# Designing a nanobody against EthD

The target is the ethyl tert-butyl ether degradation protein EthD from Pseudomonadota: MLKQIVLLKRRPGMTMEEFKDYYENVHSKLGEKYMPLARRYFRRYVCPEPNPITRQVEELDFDVVMEIWWDSREDFESTMESIGSGEIHRLFVEDEKKIFDRHSNRVFTVEEKESVMDRSWEGC

The binder was a nanobody (VHH), starting from this sequence: DVQLVESGGGVVQPGGSLRLSCVASGYISEFSYLGWYRQAPGKEREKVAHIINPDNIKYADSAKGRFTISRDESKNTVYLQMNSLRPEDTAAYYCRAVTKDTKTSYWGQGTLVTVSS

This is the structural model for those sequences.
Amino acid sequence: MLKQIVLLKRRPGMTMEEFKDYYENVHSKLGEKYMPLARRYFRRYVCPEPNPITRQVEELDFDVVMEIWWDSREDFESTMESIGSGEIHRLFVEDEKKIFDRHSNRVFTVEEKESVMDRSWEGC
Amino acid sequence: DVQLVESGGGVVQPGGSLRLSCVASGYISEFSYLGWYRQAPGKEREKVAHIINPDNIKYADSAKGRFTISRDESKNTVYLQMNSLRPEDTAAYYCRAVTKDTKTSYWGQGTLVTVSS
């Protein structure tokens, strides 16, 4: 499973309420339609917490952690190529201008390491 | 369950044409993705062309201008028209379909295309 992460900031002048409404009802529908090879598609809206050093809630450089799961790198790359050209690309770019500060986006994949949290201590 | 069956492969001379068909059968939901792939002996499988619902079509560089993907929804059939065939097009050709609701990927068994003089 390949996991793609995109950090996204709302367009200047949008509230978080407006941003979530547009993303869930309009922009995410483009992804649902034009990314048929995606296994999972998440919008993880950020809830800022106090900085553990400064003890203050600070504005972050992103408002949402968007995540897409792909069964293979081939499916991921094929989809990026497909939506990155032609009329689909134009549709995405025009809609992105309505919702995101497009220069603030950060795109990456992750190498995942998972700890086993041992809850079996009473059985041993 | 969905079954995909390819047909239309065969032996053809360079410059010739073939039309591949892929018929979907079984309990069919709507497809969000239809694609043609190929695999030459000893090589990795590669995409040739795809349709993303409803009409977004993309071709591999090696296929542009020579191959045409299309579908007939009334017959649950996907086609690959292959013109100006070259020896490098020799491969097993596979169709792939992904269901809209379950995101389930189905593959055909393949049809062999041989381009030789």
């Amino acid at each position: 499973m390949l996991k793609q992460i995109v950090l996204l900031k709302r367009r200047p002048g949008m509230t978080m309420e407006e941003f979530k409404d547009y993303y869930e009802n309009v922009h995410s529908k483009l992804g649902e339609k034009y990314m048929p090879l995606a296994r999972r598609y998440f919008r993880r809206y950020v809830c800022p917490e106090p900085n553990p050093i400064t003890r203050q809630v600070e504005e972050l450089d992103f408002d949402v952690v968007m995540e897409i799961w792909w069964d293979s790198r081939e499916d991921f790359e094929s989809t990026m190529e497909s939506i990155g050209s032609g009329e689909i690309h134009r549709l995405f770019v025009e809609d992105e201008k309505k919702i995101f500060d497009r220069h603030s986006n950060r795109v990456f994949t992750v190498e995942e390491k998972e700890s086993v949290m041992d809850r079996s201590w009473e059985g041993c | 369950d969905v079954q995909l069956v390819e047909s239309g492969g065969g032996v053809v001379q360079p410059g010739g044409s073939l039309r591949l068909s892929c018929v979907a059968s079984g309990y069919i939901s709507e497809f969000s993705y239809l694609g043609w792939y190929r695999q030459a002996p000893g090589k990795e499988r590669e995409k040739v062309a795809h349709i993303i619902n409803p009409d977004n079509i993309k071709y591999a560089d090696s296929a542009k201008g020579r191959f045409t993907i299309s579908r007939d929804e009334s017959k649950n059939t996907v086609y690959l028209q292959m013109n100006s065939l070259r020896p490098e097009d020799t491969a097993a050709y596979y169709c792939r379909a992904v269901t809209k609701d379950t995101k389930t990927s189905y593959w055909g068994q393949g049809t062999l295309v041989t381009v030789s003089s």

On the target, the site included the Met35–Ala38 loop, the acidic helix face from Glu74 to Ser82, and the stretch from Ser85 to Ile88. The nanobody met it with all three CDRs and the framework residues Tyr37 and Lys47. Numbering is sequential along each chain, with no antibody scheme. All structures and outcomes here were predicted by computer, and none was tested experimentally.

## The CDRs along the target's loop and serines

Round 1 combined Y33S/N56G/K103F. Tyr33 in CDR1 had rested on target Pro36 and Leu37, Asn56 in CDR2 had hydrogen-bonded to target Ser82 and touched Ile88, and Lys103 in CDR3 had grazed the target's loop. Predicted binding was reduced. The model found no reliable placement, and no single substitution could be blamed.

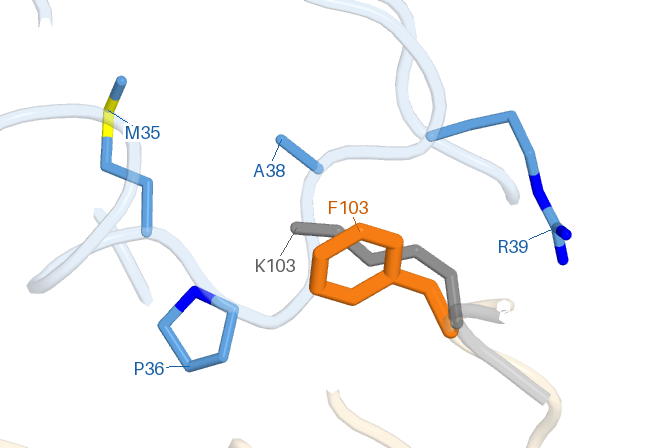
K103F laid onto the earlier pose, with the old side chain gray, the new one orange, and target Met35, Pro36, Ala38 and Arg39 blue. Throughout, dashed lines are the polar contacts of just the one model drawn; the text follows the consensus of the predictions, so the two can differ.

Round 2 tried K58M/T102W. Lys58 in CDR2 had lain against target Ser82 and hydrogen-bonded to Ser85, while Thr102 in CDR3 had no lasting contact. The pair was predicted to weaken binding. Docking became uncertain, possibly because methionine cannot donate lysine's hydrogen bonds, although the tryptophan may have contributed.

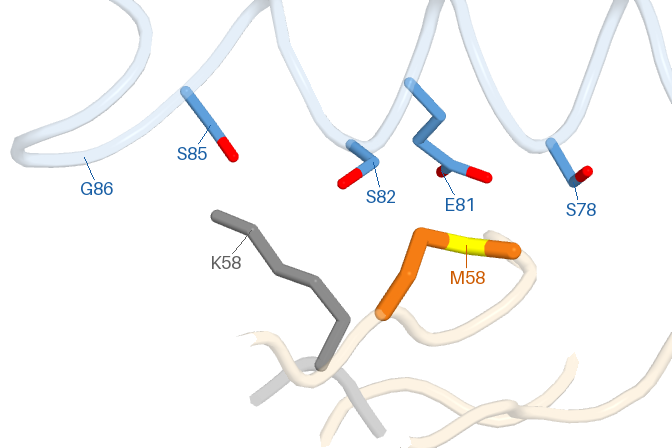
K58M with target Glu81, Ser82 and Ser85.

Round 3 made Y33F, removing the hydroxyl from the ring that covered target Pro36 and Leu37. Predicted binding was essentially unchanged, and the starting design stayed. Phenylalanine kept the same packing, suggesting that the hydroxyl added little.

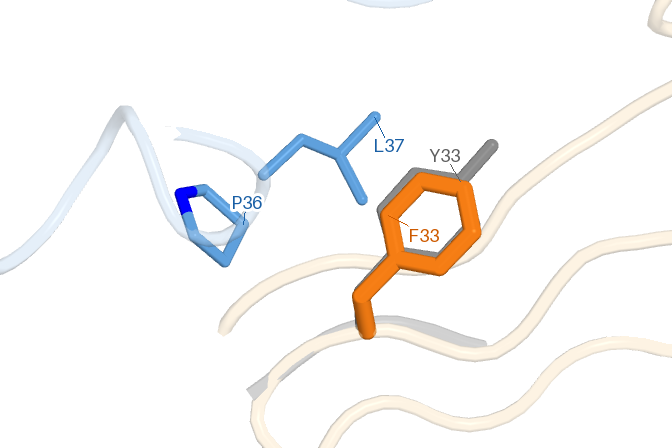
Y33F beside target Pro36 and Leu37.

In round 4, K103R replaced the lysine that brushed target Met35, Pro36, Ala38 and Arg39. Predicted binding was improved, making this the current lead. Arg103 hydrogen-bonded to the target backbone at Glu32, Met35 and Pro36. Its broad guanidinium group can serve several carbonyls at once, which probably suited this loop.

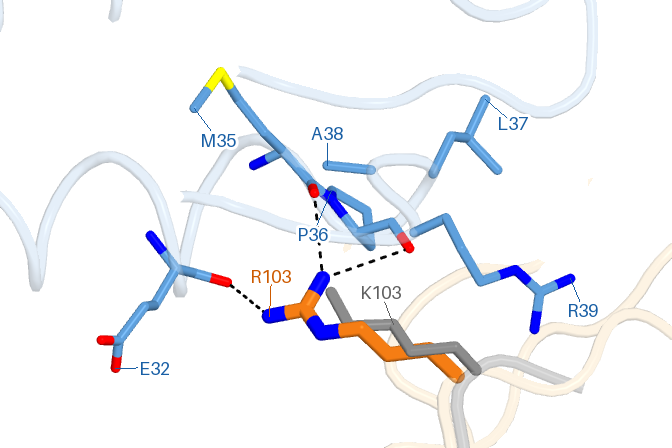
K103R with target Glu32, Met35, Pro36 and Ala38.

Round 5 changed CDR2 with D55I/N56D/K58R. Asp55 had no steady partner, Asn56 touched target Ile88, and Lys58 contacted target Ser82 and Ser85. The variant was predicted to bind much more tightly and became the current lead.

Ile55 settled against target Tyr34, Glu87 and Ile88, and Asp56 hydrogen-bonded to target Ser82. Arg58 lay along target Glu81 and bonded to both the backbone and side chain of Ser85. Nearby, binder Lys47 gained a salt bridge to target Glu81 and binder Ile52 reached target Ile88, though binder Arg103 lost its bond to target Pro36. Covering a hydrophobic patch while pairing the serines plausibly helped, but the credit belonged to the set.

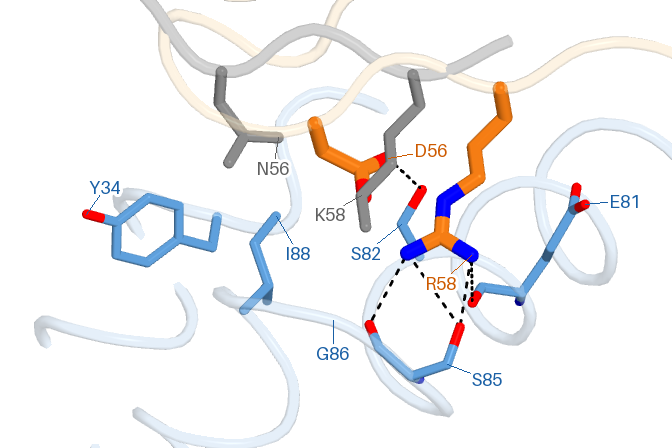
K58R and N56D with target Glu81, Ser82, Ser85 and Ile88.

## The acidic helix and its surroundings

Round 6 tested R96A, at the CDR3 arginine that formed a salt bridge with target Asp75. Predicted binding was sharply reduced. No dependable pose remained, suggesting that this charge pair anchored the nanobody.

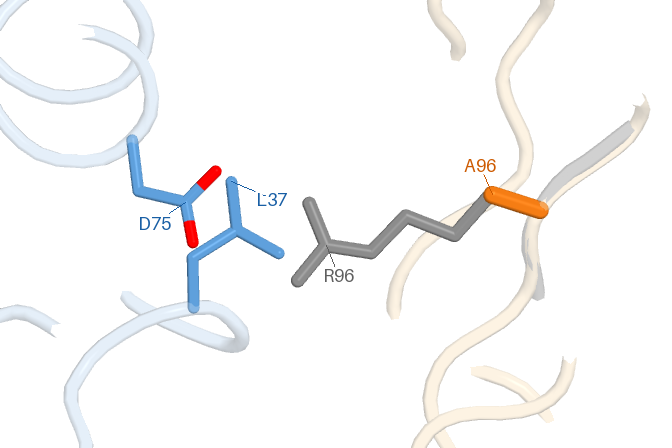
R96A laid onto the earlier pose, near target Leu37 and Asp75.

Round 7 paired S32I/R96Y, changing a CDR1 serine that skimmed target Pro36 and the same partner of target Asp75. This was predicted to weaken binding greatly. Ile32 touched target Leu37, and Tyr96 hydrogen-bonded to target Ser72 and Asp75. However, the pose shifted, and binder His50 lost its bond to target Ser82. Neutral hydrogen bonds may have been a poor replacement for the salt bridge, though Ile32 could also have moved the binder.

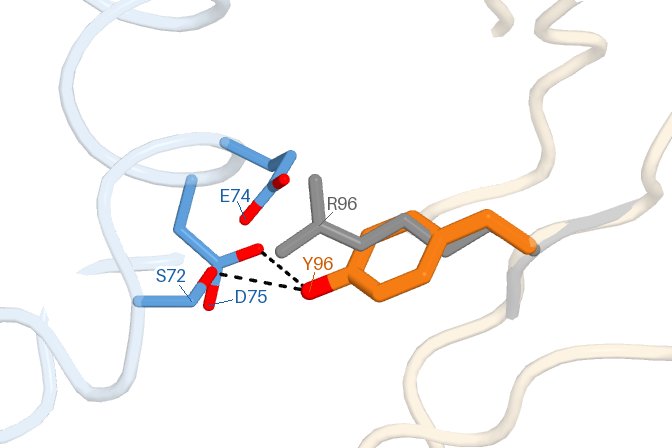
R96Y with target Ser72, Glu74 and Asp75, the old binder laid onto the new pose.

Round 8 made the reversion R58K, where arginine had contacted target Glu81 and bonded to Ser85. The variant was predicted to bind far more weakly. Lys58 still bonded to the serine's side chain but missed its backbone and Glu81. Binder Ile52 and Asp56 also lost some packing. Since the charge was conserved, arginine's reach and extra donors were probably what mattered.

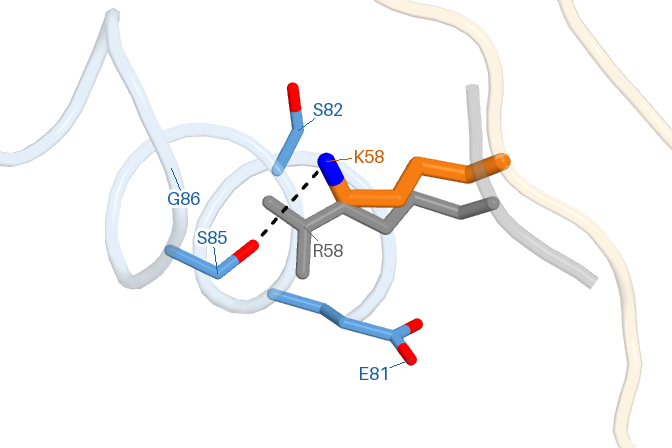
R58K with target Glu81, Ser82 and Ser85.

Round 9 introduced N53A/S105D. Asn53 in CDR2 had only grazed target Tyr34, and Ser105 in CDR3 had no regular contact. The pair was predicted to strengthen binding and was carried forward as the current lead. Ala53 remained marginal, and Asp105 sat near target Asp71, a normally unfavorable pairing of like charges. These contacts did not explain the gain.

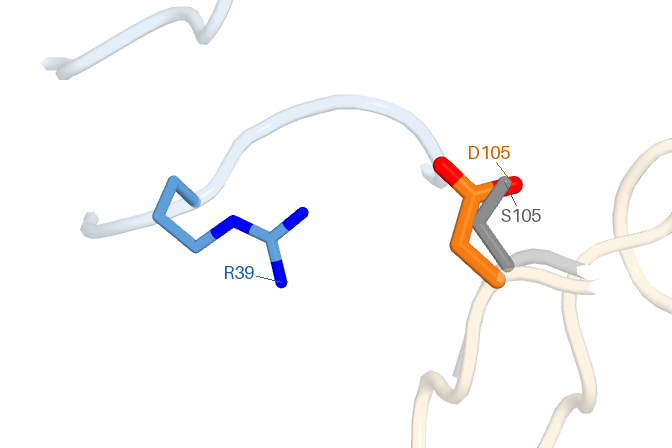
S105D with target Arg39.

Round 10 brought S32N/R96K/R103D. Ser32 had brushed target Pro36, and Arg96 had paired with target Asp75. In the current lead, Arg103 bonded to the target backbone at Glu32, Met35, Pro36 and Ala38. Predicted binding was greatly reduced. Asn32 packed against target Pro36, but Lys96 scarcely reached target Asp75, and Asp103 made only a backbone hydrogen bond with target Arg39. Aspartate cannot donate to carbonyls, so losses at both arginine positions were plausible causes.

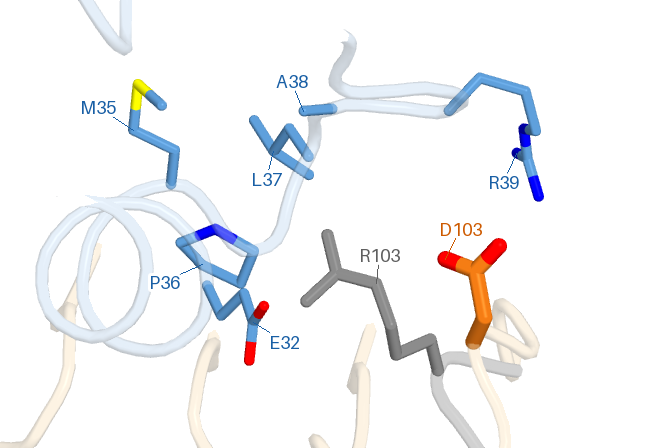
R103D with target Glu32, Met35, Pro36 and Arg39.

## The hydrophobic patch and the flanking loops

Round 11 tried I52M alone, at the CDR2 isoleucine nestled among target Tyr34, Pro36 and Ile88. It was predicted to weaken binding. Met52 kept Pro36 but otherwise touched target Thr79 and Ser82. Binder Ile55 came away from target Tyr34 and Ile88, and binder Asp56 also lost Ile88. The compact, branched isoleucine probably supported its neighbors better than the longer, flexible methionine.

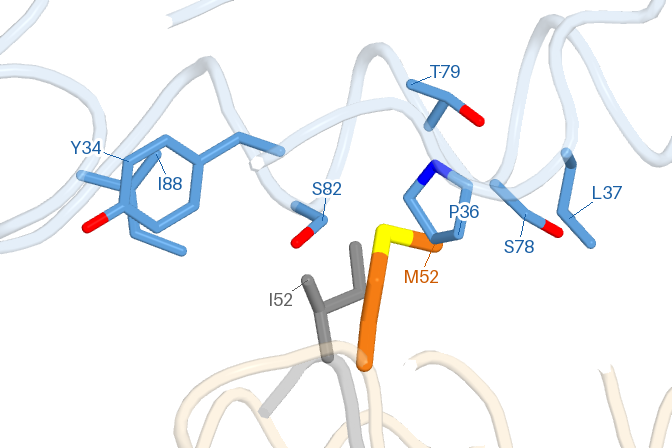
I52M among target Tyr34, Pro36, Thr79, Ser82 and Ile88.

Round 12 used F31L/I52M, changing that isoleucine along with a CDR1 phenylalanine that had no steady target contact. Predicted binding was reduced by a wide margin. Met52 sat as before, and although binder Pro54 reached target Tyr34, binder Ile55 lost its packing. Leu31 made no lasting contact, so any added cost was presumably indirect.

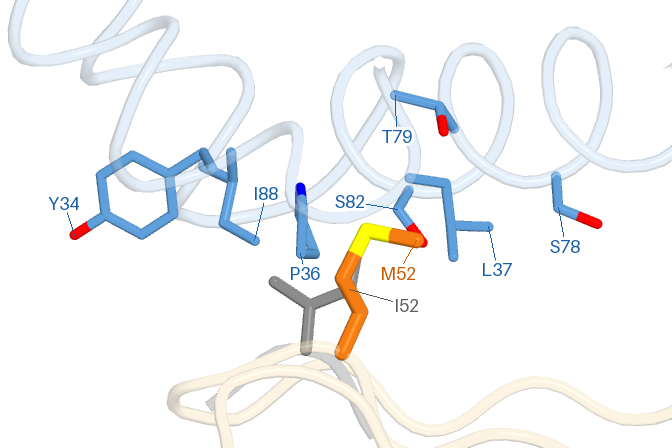
I52M with target Tyr34, Pro36, Ser82 and Ile88.

In round 13, I52M/T104D joined the same hydrophobic position with a CDR3 threonine that lacked a stable partner. This design was predicted to bind much more weakly. Met52 additionally touched target Leu37, while binder Ile55 left target Tyr34 and Glu87, and binder Lys47 lost packing on target Ser78. Asp104 found no partner, though extra negative charge may have been unwelcome near this acidic surface.

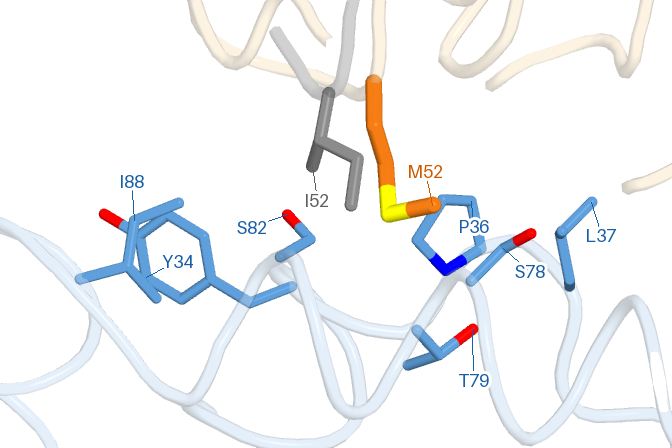
I52M with target Pro36, Leu37, Thr79 and Ser82.

Round 14 combined S32P/D56V/R96S. Ser32 had lightly touched target Pro36, Asp56 had engaged target Ser82 and Ile88, and Arg96 had bridged to target Asp75. The trio was predicted to weaken binding severely. No trustworthy pose emerged. Removing Arg96 might have sufficed, as in round 6, so little could be learned about the other substitutions.

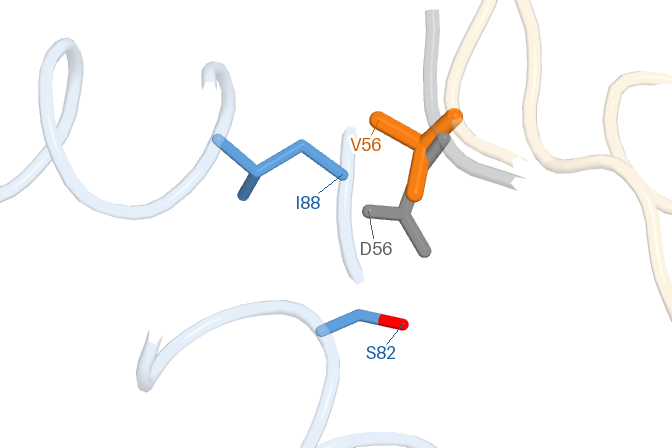
D56V laid onto the earlier pose, beside target Ser82 and Ile88.

Round 15 made Y33F/I52M/T99R. Tyr33 had covered target Pro36 and Leu37, Ile52 had filled the hydrophobic patch, and Thr99 in CDR3 had no consistent contact. Predicted binding was reduced. Phe33 preserved its packing and Arg99 found no partner, while binder Ile55 again lost its contacts. Binder Arg103 gained a backbone bond with target Arg39, but binder Arg96 drew close to that same positive charge. Met52 was the likeliest cause, given round 11.

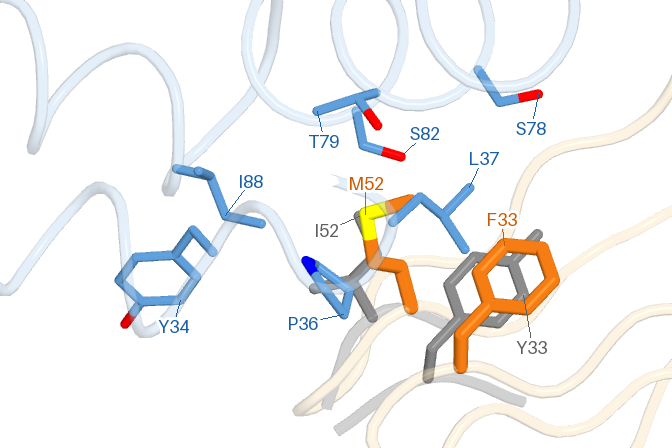
I52M and Y33F with target Tyr34, Pro36, Leu37 and Ile88.

Round 16 tested I52M/K100E, pairing the isoleucine on target Tyr34, Pro36 and Ile88 with a CDR3 lysine that had no persistent contact. Predicted binding was heavily reduced. The model could not settle on a placement. Reversing a charge near an acidic target may have compounded the methionine's cost.

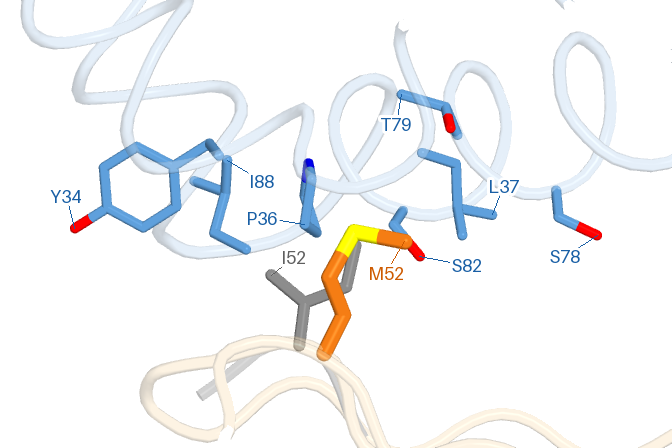
I52M with target Tyr34, Pro36 and Ile88.

Round 17 applied S32D/R103N to the serine skimming target Pro36 and the arginine bonded to the target loop's backbone. The variant was predicted to bind far more weakly. Its docking was unreliable. Asparagine was probably too short to span those carbonyls, although Asp32 was not tested separately.

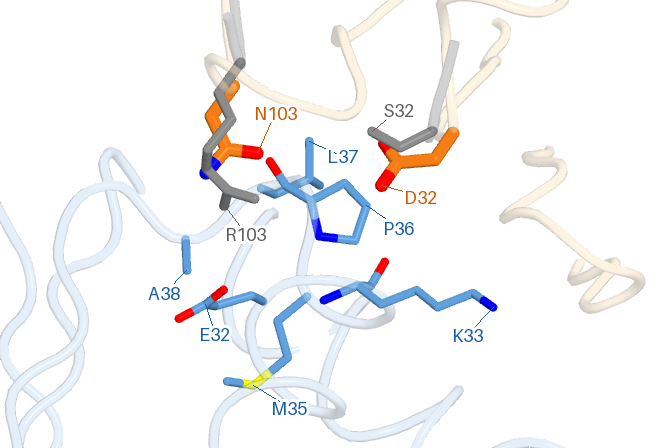
R103N and S32D laid onto the earlier pose, near target Glu32, Met35, Pro36 and Ala38.

## What the site favors

The best design came from round 9 and carried N53A/D55I/N56D/K58R/K103R/S105D. It was predicted to bind much more tightly than the start, with moderate confidence in the modelled interface.

Its sequence was: DVQLVESGGGVVQPGGSLRLSCVASGYISEFSYLGWYRQAPGKEREKVAHIIAPIDIRYADSAKGRFTISRDESKNTVYLQMNSLRPEDTAAYYCRAVTKDTRTDYWGQGTLVTVSS

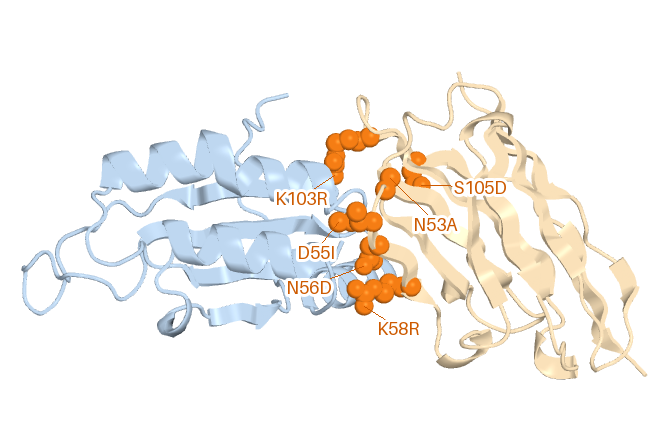
The final complex, with the target pale blue, the binder pale orange, and side chains that differ from the start as orange spheres.

The predictions favor three binder arginines, each with its own job: Arg96 pairing with target Asp75, Arg58 reaching target Glu81 and Ser85, and Arg103 bonding to the backbone of the target's loop. Lysine fared worse in direct comparisons at 58 and 103, and it lost the salt bridge at 96. In the framework, Arg45 and Lys47 supplied further salt bridges to target Glu74 and Glu81, though neither was varied.

For the nonpolar surface, the predictions favor isoleucine at binder position 52 and accept either tyrosine or phenylalanine at 33. Binder Ile55 on target Tyr34 and Ile88, and binder Asp56 on target Ser82, fitted well but were only introduced as part of a set, as were Ala53 and Asp105. The models argue against methionine at 52 and against giving up any of the three arginines. Added negative charge needs judging by position, since designs with Glu100 or Asp104 fared poorly alongside Met52, while Asp56 and Asp105 both belonged to the best design.